A minibinder against a nuclear transport factor 2 family protein

The target is a nuclear transport factor 2 family protein from the Terrabacteria group.

Target sequence: MTAEEMRDCIRQAAQACREKDAIAFSRLFLPDAEVVLSNGACLVGRAEIARVTAAYFERCGEIAIAIHHIVVEGNSAVVEWSWQEGTLTENAIAIDFRSGAIAAWREYRR

Starting binder sequence: MRPSRYSPRILAENYEFHSRPLRRLLERGNREDALALIRIVFRFNDDEGFLRRFGEYARRELAAH

Predicted structure:
């Protein structure tokens, strides 16, 4: 993937979250992708990512996201963004890409 | 939730996620993004062992200029 393609994928992930579209979000991931959430939970596979994300979106309020920084290098990215659903949280996400999609996504919350 | 509750295996994988891109950014002369990466890693990780290990690595790589 080019750096621009990785940045576009990250912007699409943010937009899927703003729209609360768990299917669109999960489709950015490989079928065997892994997600590590800020609470340490590990999700394996696109289907589990979709299910857990959908459940989360059902519980949360309106989501606003501001992307502050995207660092891309090789097939990796680190994203810094603000997430607001009433309360504002600051987050970082470490992303590894493979075969044109997300292979690993690790969330960190301040 | 803080990533410091991760298993040793997950913490080791987390190190690879950050150390490899940092080296490559510096090798390409992209010091601005390398410093941003370091700042983000330190802002968002709280595991003392991980931060010590990564900090030593980052200091060595930065000093190579």
């Amino acid at each position: 993937m080019t750096a621009e393609e990785m940045r576009d994928c990250i912007r699409q992930a943010a937009q899927a979250c703003r729209e609360k579209d768990a299917i669109a979000f999960s489709r950015l991931f490989l079928p065997d992708a892994e997600v590590v959430l800020s609470n340490g939970a590990c999700l394996v596979g696109r289907a589990e990512i979709a299910r857990v994300t959908a459940a989360y979106f059902e519980r949360c309020g309106e989501i606003a996201i501001a992307i502050h920084h995207i660092v891309v290098e090789g097939n990796s990215a680190v994203v810094e963004w603000s997430w607001q659903e009433g309360t504002l949280t600051e987050n970082a996400i470490a992303i590894d890409f493979r075969s044109g999609a997300i292979a690993a996504w690790r969330e960190y919350r301040r | 939730m803080r990533p410091s509750r991760y298993s040793p295996r997950i913490l080791a994988e987390n190190y690879e996620f950050h150390s490899r891109p940092l080296r490559r950014l510096l090798e390409r002369g992209n010091r601005e993004d390398a410093l941003a990466l370091i700042r983000i890693v330190f802002r968002f990780n709280d595991d003392e062992g991980f931060l010590r290990r990564f900090g030593e690595y980052a200091r060595r790589e930065l000093a190579a200029h």

All structures and binding outcomes here come from computational prediction, not measurement.

1. Problem: With the starting binder as the template, what does N45Q do in the loop after helix 2? Solution: Predicted affinity increases, and this candidate becomes the template. Both amides rest against target Y108, so the local contacts hardly explain the gain. Glutamine's extra reach may allow a better fit, and binder F17 now touches target V78.

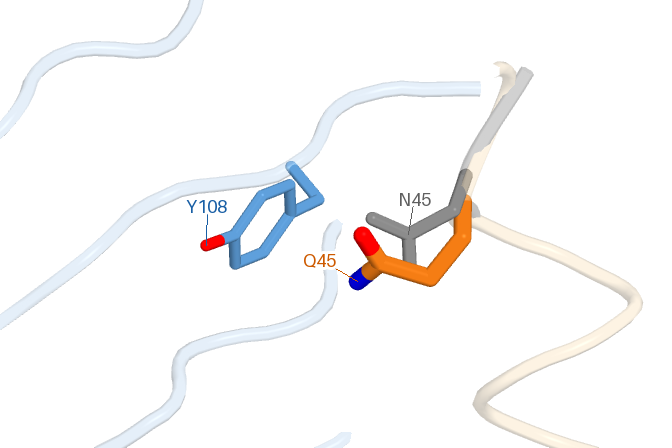
N45Q beside target Y108, with the old side chain gray, the new one orange and target residues blue. These views use one predicted model apiece and draw its polar contacts as dashes; only those that persist from model to model count as bonds in the text.

2. Problem: How does the binder respond to R5H+R43P, in the N-terminal loop and helix 2? Solution: Predicted affinity falls sharply, so the template stays. H5 still touches target N39 but loses arginine's hydrogen bond to the backbone of target S38. P43 gives up a salt bridge with target E80, and proline may also distort the helix. Either mutation could be responsible.

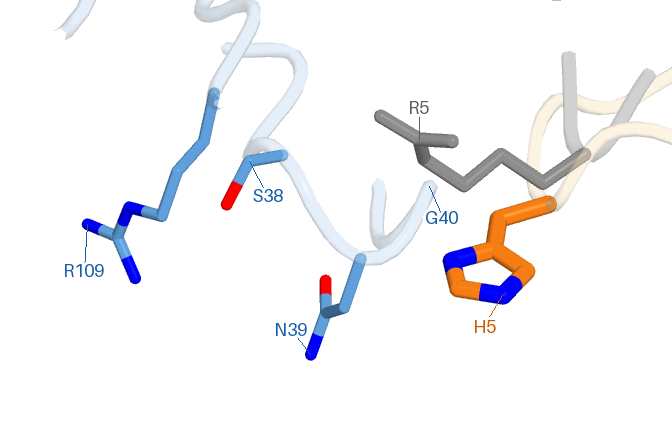
R5H with target S38, N39, G40 and R109.

3. Problem: What follows from N14F+A36R, in helices 1 and 2 respectively? Solution: Predicted affinity rises, and both mutations enter the template. F14 trades a hydrogen bond with target Y108 for ring contact with Y108 and R106, while binder H18 takes up hydrogen bonding to Y108. Alanine 36 merely touched target H69, whereas arginine hydrogen-bonds to it and reaches target V71. Both changes plausibly help, but their effects cannot be separated.

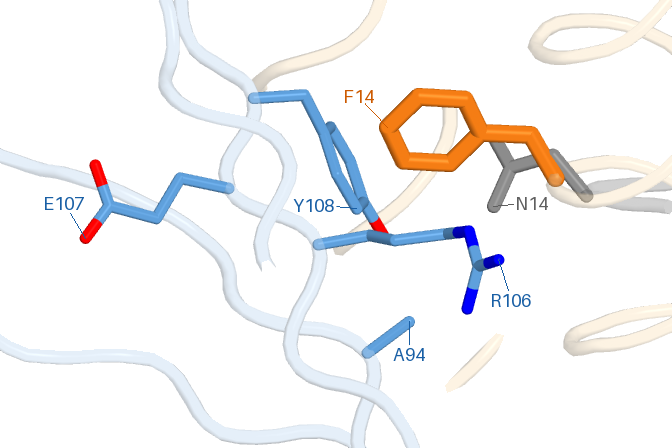
N14F with target A94, R106, E107 and Y108.

4. Problem: What is the effect of F44Y at the end of helix 2? Solution: Predicted affinity is essentially unchanged, and the template keeps F44. Either ring lies against target E80, E90, N91, A92 and Y108. Tyrosine adds a hydrogen bond to E80, but binder R43 loses its salt bridge with E90, so gain and loss may cancel.

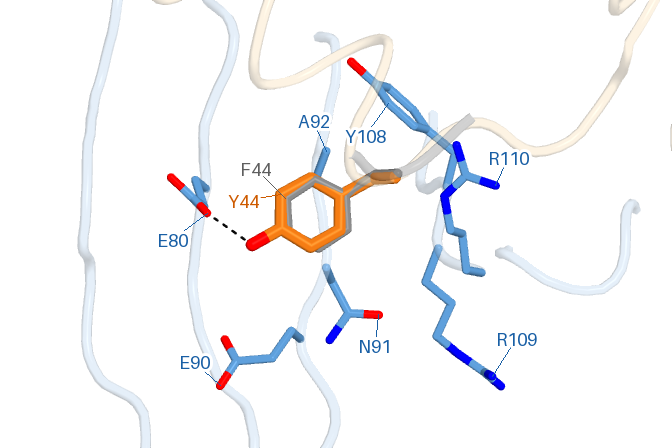
F44Y among target E80, E90, N91, A92 and Y108.

5. Problem: How does H18F, in helix 1, compare with the template? Solution: It brings a large decrease in predicted affinity and is dropped. Phenylalanine still meets target V78 and Y108 but cannot hydrogen-bond to Y108, and binder E13 loses its salt bridge with target R106. The site may suit a compact, polar ring better than a larger, oily one.

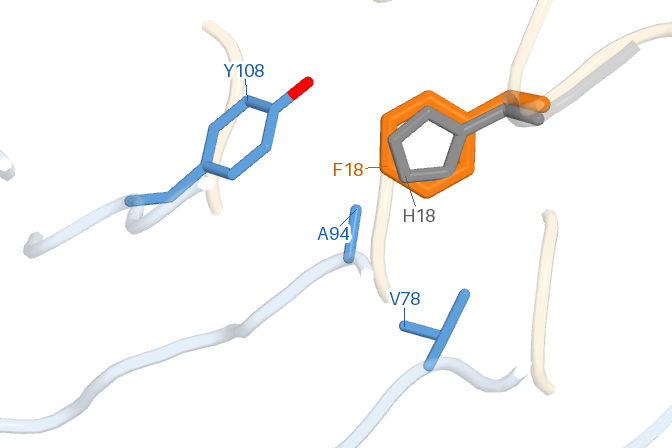
H18F with target V78, A94 and Y108.

6. Problem: What happens with Q45E, which gives this loop position a negative charge? Solution: Predicted affinity decreases steeply, and Q45 remains. Contact with target Y108 survives, but binder positions 45 and 42 lose backbone hydrogen bonds with target R110. Since the side chains are nearly the same shape, charge is the likely cause, perhaps because neighboring binder residues already face target E80 and E90.

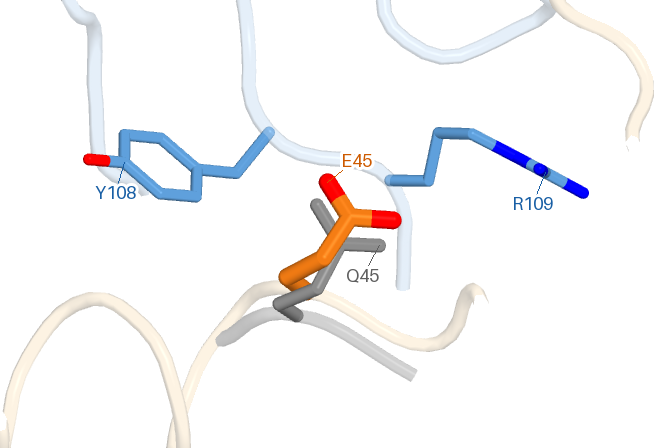
Q45E beside target Y108 and R109.

7. Problem: What comes of F44R+L51A, in helices 2 and 3? Solution: Predicted affinity falls far below that of the template, which is retained. R44 keeps most of phenylalanine's contacts and forms salt bridges with target E80 and E90, but binder R43 loses its bridges to them, suggesting competition. L51 only grazed target R110, and alanine makes no lasting contact. Shortening it might also loosen the binder's fold, so neither mutation alone can be blamed.

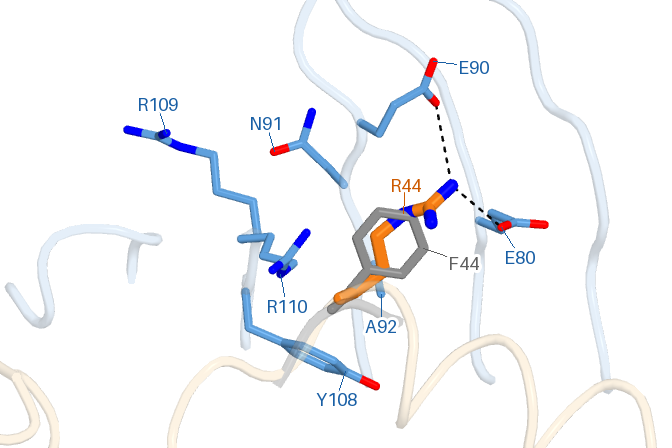
F44R among target E80, E90, N91, A92 and Y108.

8. Problem: What does Y6F do in the N-terminal loop? Solution: Predicted affinity decreases, and Y6 is kept. Tyrosine lies against target V36 and G40 and hydrogen-bonds to the backbone of target S38 and E107. Phenylalanine loses those bonds while adding contact with S38 and Y108. One possible reading is that a ring here sits poorly against backbone polar groups unless it can bond with them.

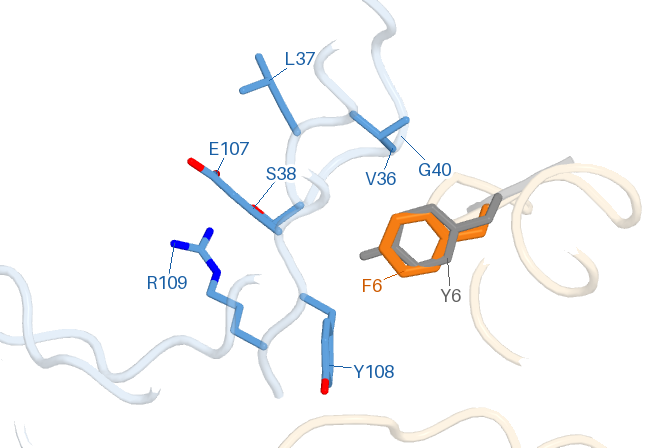
Y6F with target V36, S38, G40, E107 and Y108.

9. Problem: How does the binder fare with H18W in helix 1? Solution: Predicted affinity falls heavily, leaving H18 in place. Tryptophan preserves the hydrogen bond to target Y108 and extends to target A94, so that bond alone is not enough. As with H18F, the salt bridge from binder E13 to target R106 disappears, suggesting that larger rings disturb how helix 1 sits.

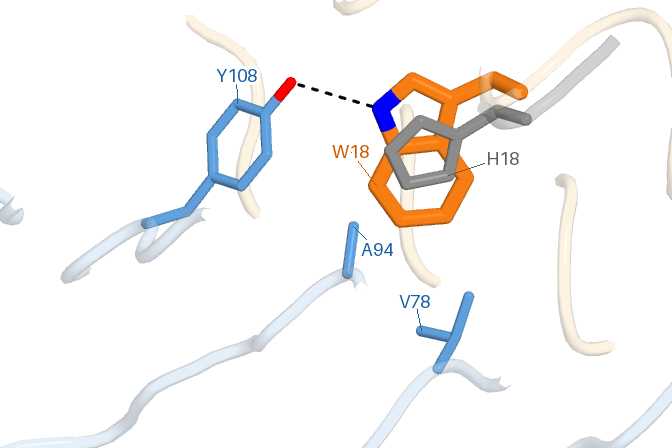
H18W with target V78, A94 and Y108.

10. Problem: What results from F44Q, which replaces the ring ending helix 2 with an amide? Solution: Predicted affinity holds about level, and the template is unchanged. Glutamine hydrogen-bonds to target E80, still touches E90, N91, A92 and Y108, and pairs backbone to backbone with R109 and R110. Binder R43 again loses its bridge to target E90. An aromatic ring appears optional here.

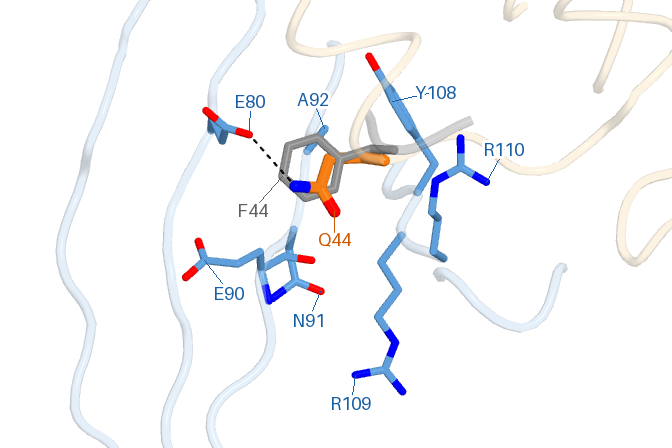
F44Q among target E80, E90, N91, A92 and Y108.

11. Problem: What is the consequence of L25N, late in helix 1? Solution: A steep decrease in predicted affinity leaves the template as it is. Leucine rests against target E73, whereas asparagine only brushes V71, V72 and E73. Binder F42 and F44 also lose backbone bonds with target R110. Leucine's nonpolar bulk and preference for helices may help position the whole binder.

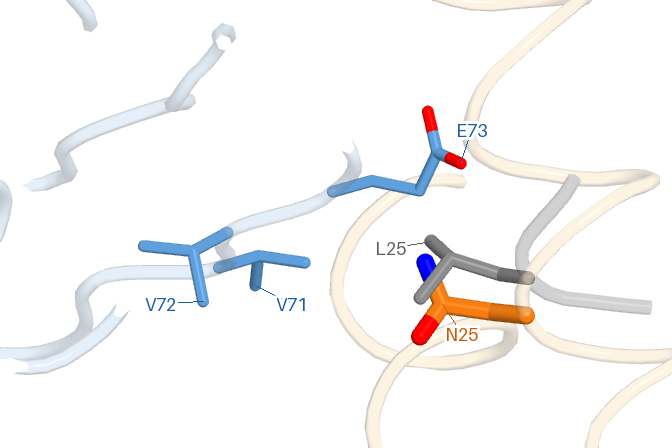
L25N beside target V71, V72 and E73.

12. Problem: What do the helix 1 mutations H18F+R28S do together? Solution: Predicted affinity decreases greatly, and neither is adopted. F18 again lacks the hydrogen bond to target Y108, while serine is too short to replace arginine's contact and salt bridge with target E73. Because H18F alone already causes a large fall, the cost of R28S remains unknown.

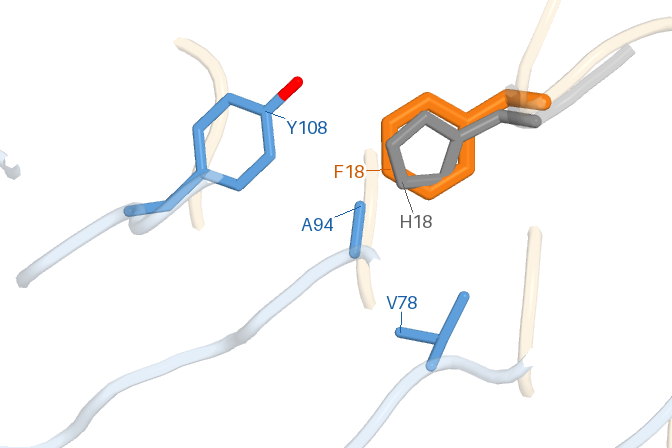
H18F with target V78, A94 and Y108.

13. Problem: How does E13S+F17Y, one turn apart in helix 1, affect the binder? Solution: Predicted affinity falls sharply, so the template stands. Both new residues hydrogen-bond to target R106, but position 13 loses its salt bridge with it, and the ring at 17 loses contact with target A94. Removing E13's negative charge from near target E34 evidently does not compensate. The charge pair, the nonpolar contact or both may matter.

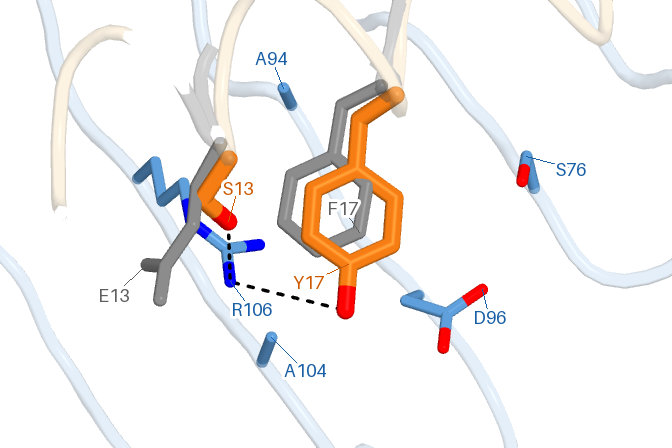
E13S+F17Y with target S76, A94, D96, A104 and R106.

14. Problem: What does the charge reversal R43D do in helix 2? Solution: Predicted affinity decreases, and R43 stays. The backbone hydrogen bond with target R110 persists, but the salt bridges with target E80 and E90 vanish. Those acidic residues probably favor a long, positive partner over a short, negative one.

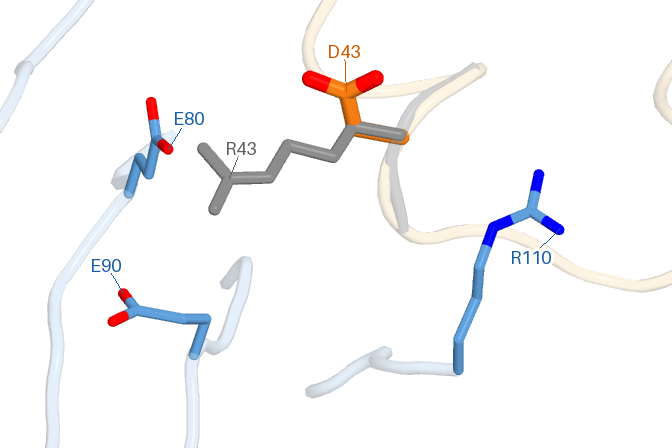
R43D with target E80, E90 and R110.

15. Problem: What follows from P21N, within helix 1? Solution: Predicted affinity rises, making this candidate the template. Proline sits against target E73 and S76, which asparagine only skims, so the benefit seems indirect. Binder F14 gains contact with target A94, binder F17 with target V78, and binder R20 forms a salt bridge with target D96. Replacing proline restores a backbone NH and may let the helix settle onto the target's strands.

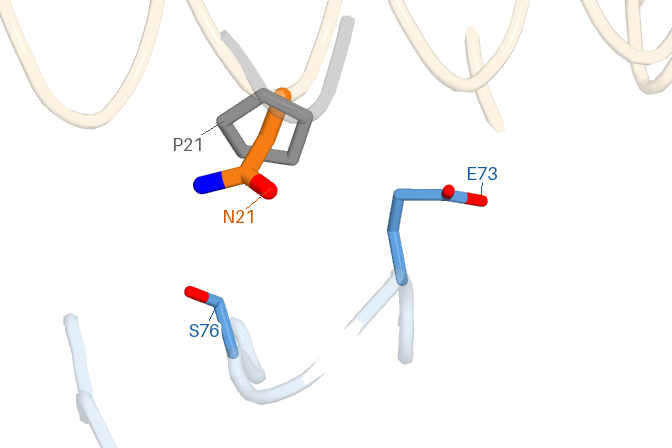
P21N beside target E73 and S76.

16. Problem: What is the effect of Y6A in the N-terminal loop? Solution: Predicted affinity barely moves, and the template keeps Y6. Alanine gives up contact with target V36, G40 and Y108 and the hydrogen bond to the E107 backbone. The contacts do not explain why this costs so little. Tyrosine appears dispensable in this template, so the Y6F penalty may reflect an ill-suited ring more than lost bonds.

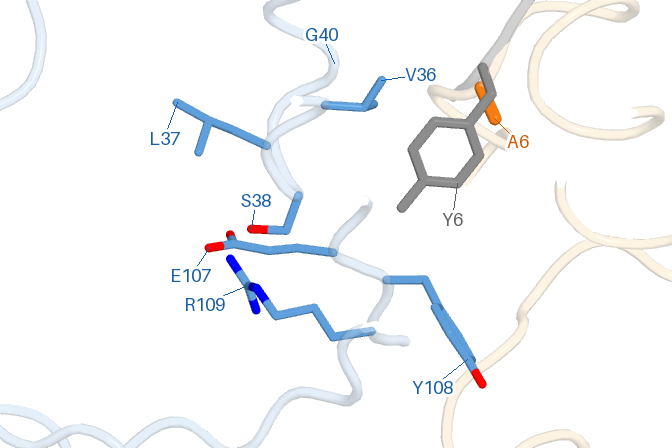
Y6A with target V36, G40, E107 and Y108.

The best design overall is candidate 15, carrying N14F+P21N+A36R+N45Q. Its predicted affinity is far above the starting binder's, and its interface is modelled with confidence.

Final binder sequence: MRPSRYSPRILAEFYEFHSRNLRRLLERGNREDALRLIRIVFRFQDDEGFLRRFGEYARRELAAH

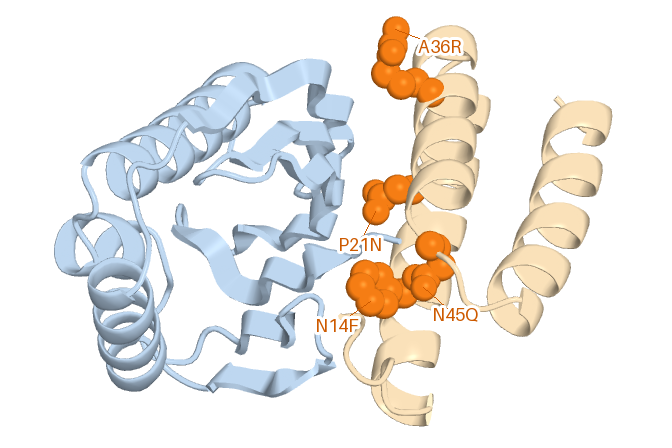
The final complex, with the target pale blue, the binder pale orange and side chains that differ from the start as orange spheres.

For this target, the predictions favor a binder that covers the strand surface around V78, A94 and Y108 and matches the surrounding charges. In helix 1, that means nonpolar rings at binder positions 14 and 17, a compact histidine at 18, leucine at 25, and asparagine over proline at 21. Binder E13, R20 and R28 pair with target R106, D96 and E73, respectively, although their individual contributions are not isolated.

In and after helix 2, the predictions favor arginine at 43 for target E80 and E90, and neutral glutamine at 45 against target Y108. Binder R36, introduced along with F14, reaches target H69, and I40 covers target V78. Position 44, whose backbone pairs with the target's C-terminal end, accepts phenylalanine, tyrosine or glutamine, while position 6 tolerates alanine.

The predictions disfavor larger rings at binder position 18, asparagine at 25, negative charge at 43 or 45, and phenylalanine at 6. They also argue against R5H+R43P, F44R+L51A and E13S+F17Y as pairs. A new hydrogen bond or salt bridge is best judged together with the contacts it displaces.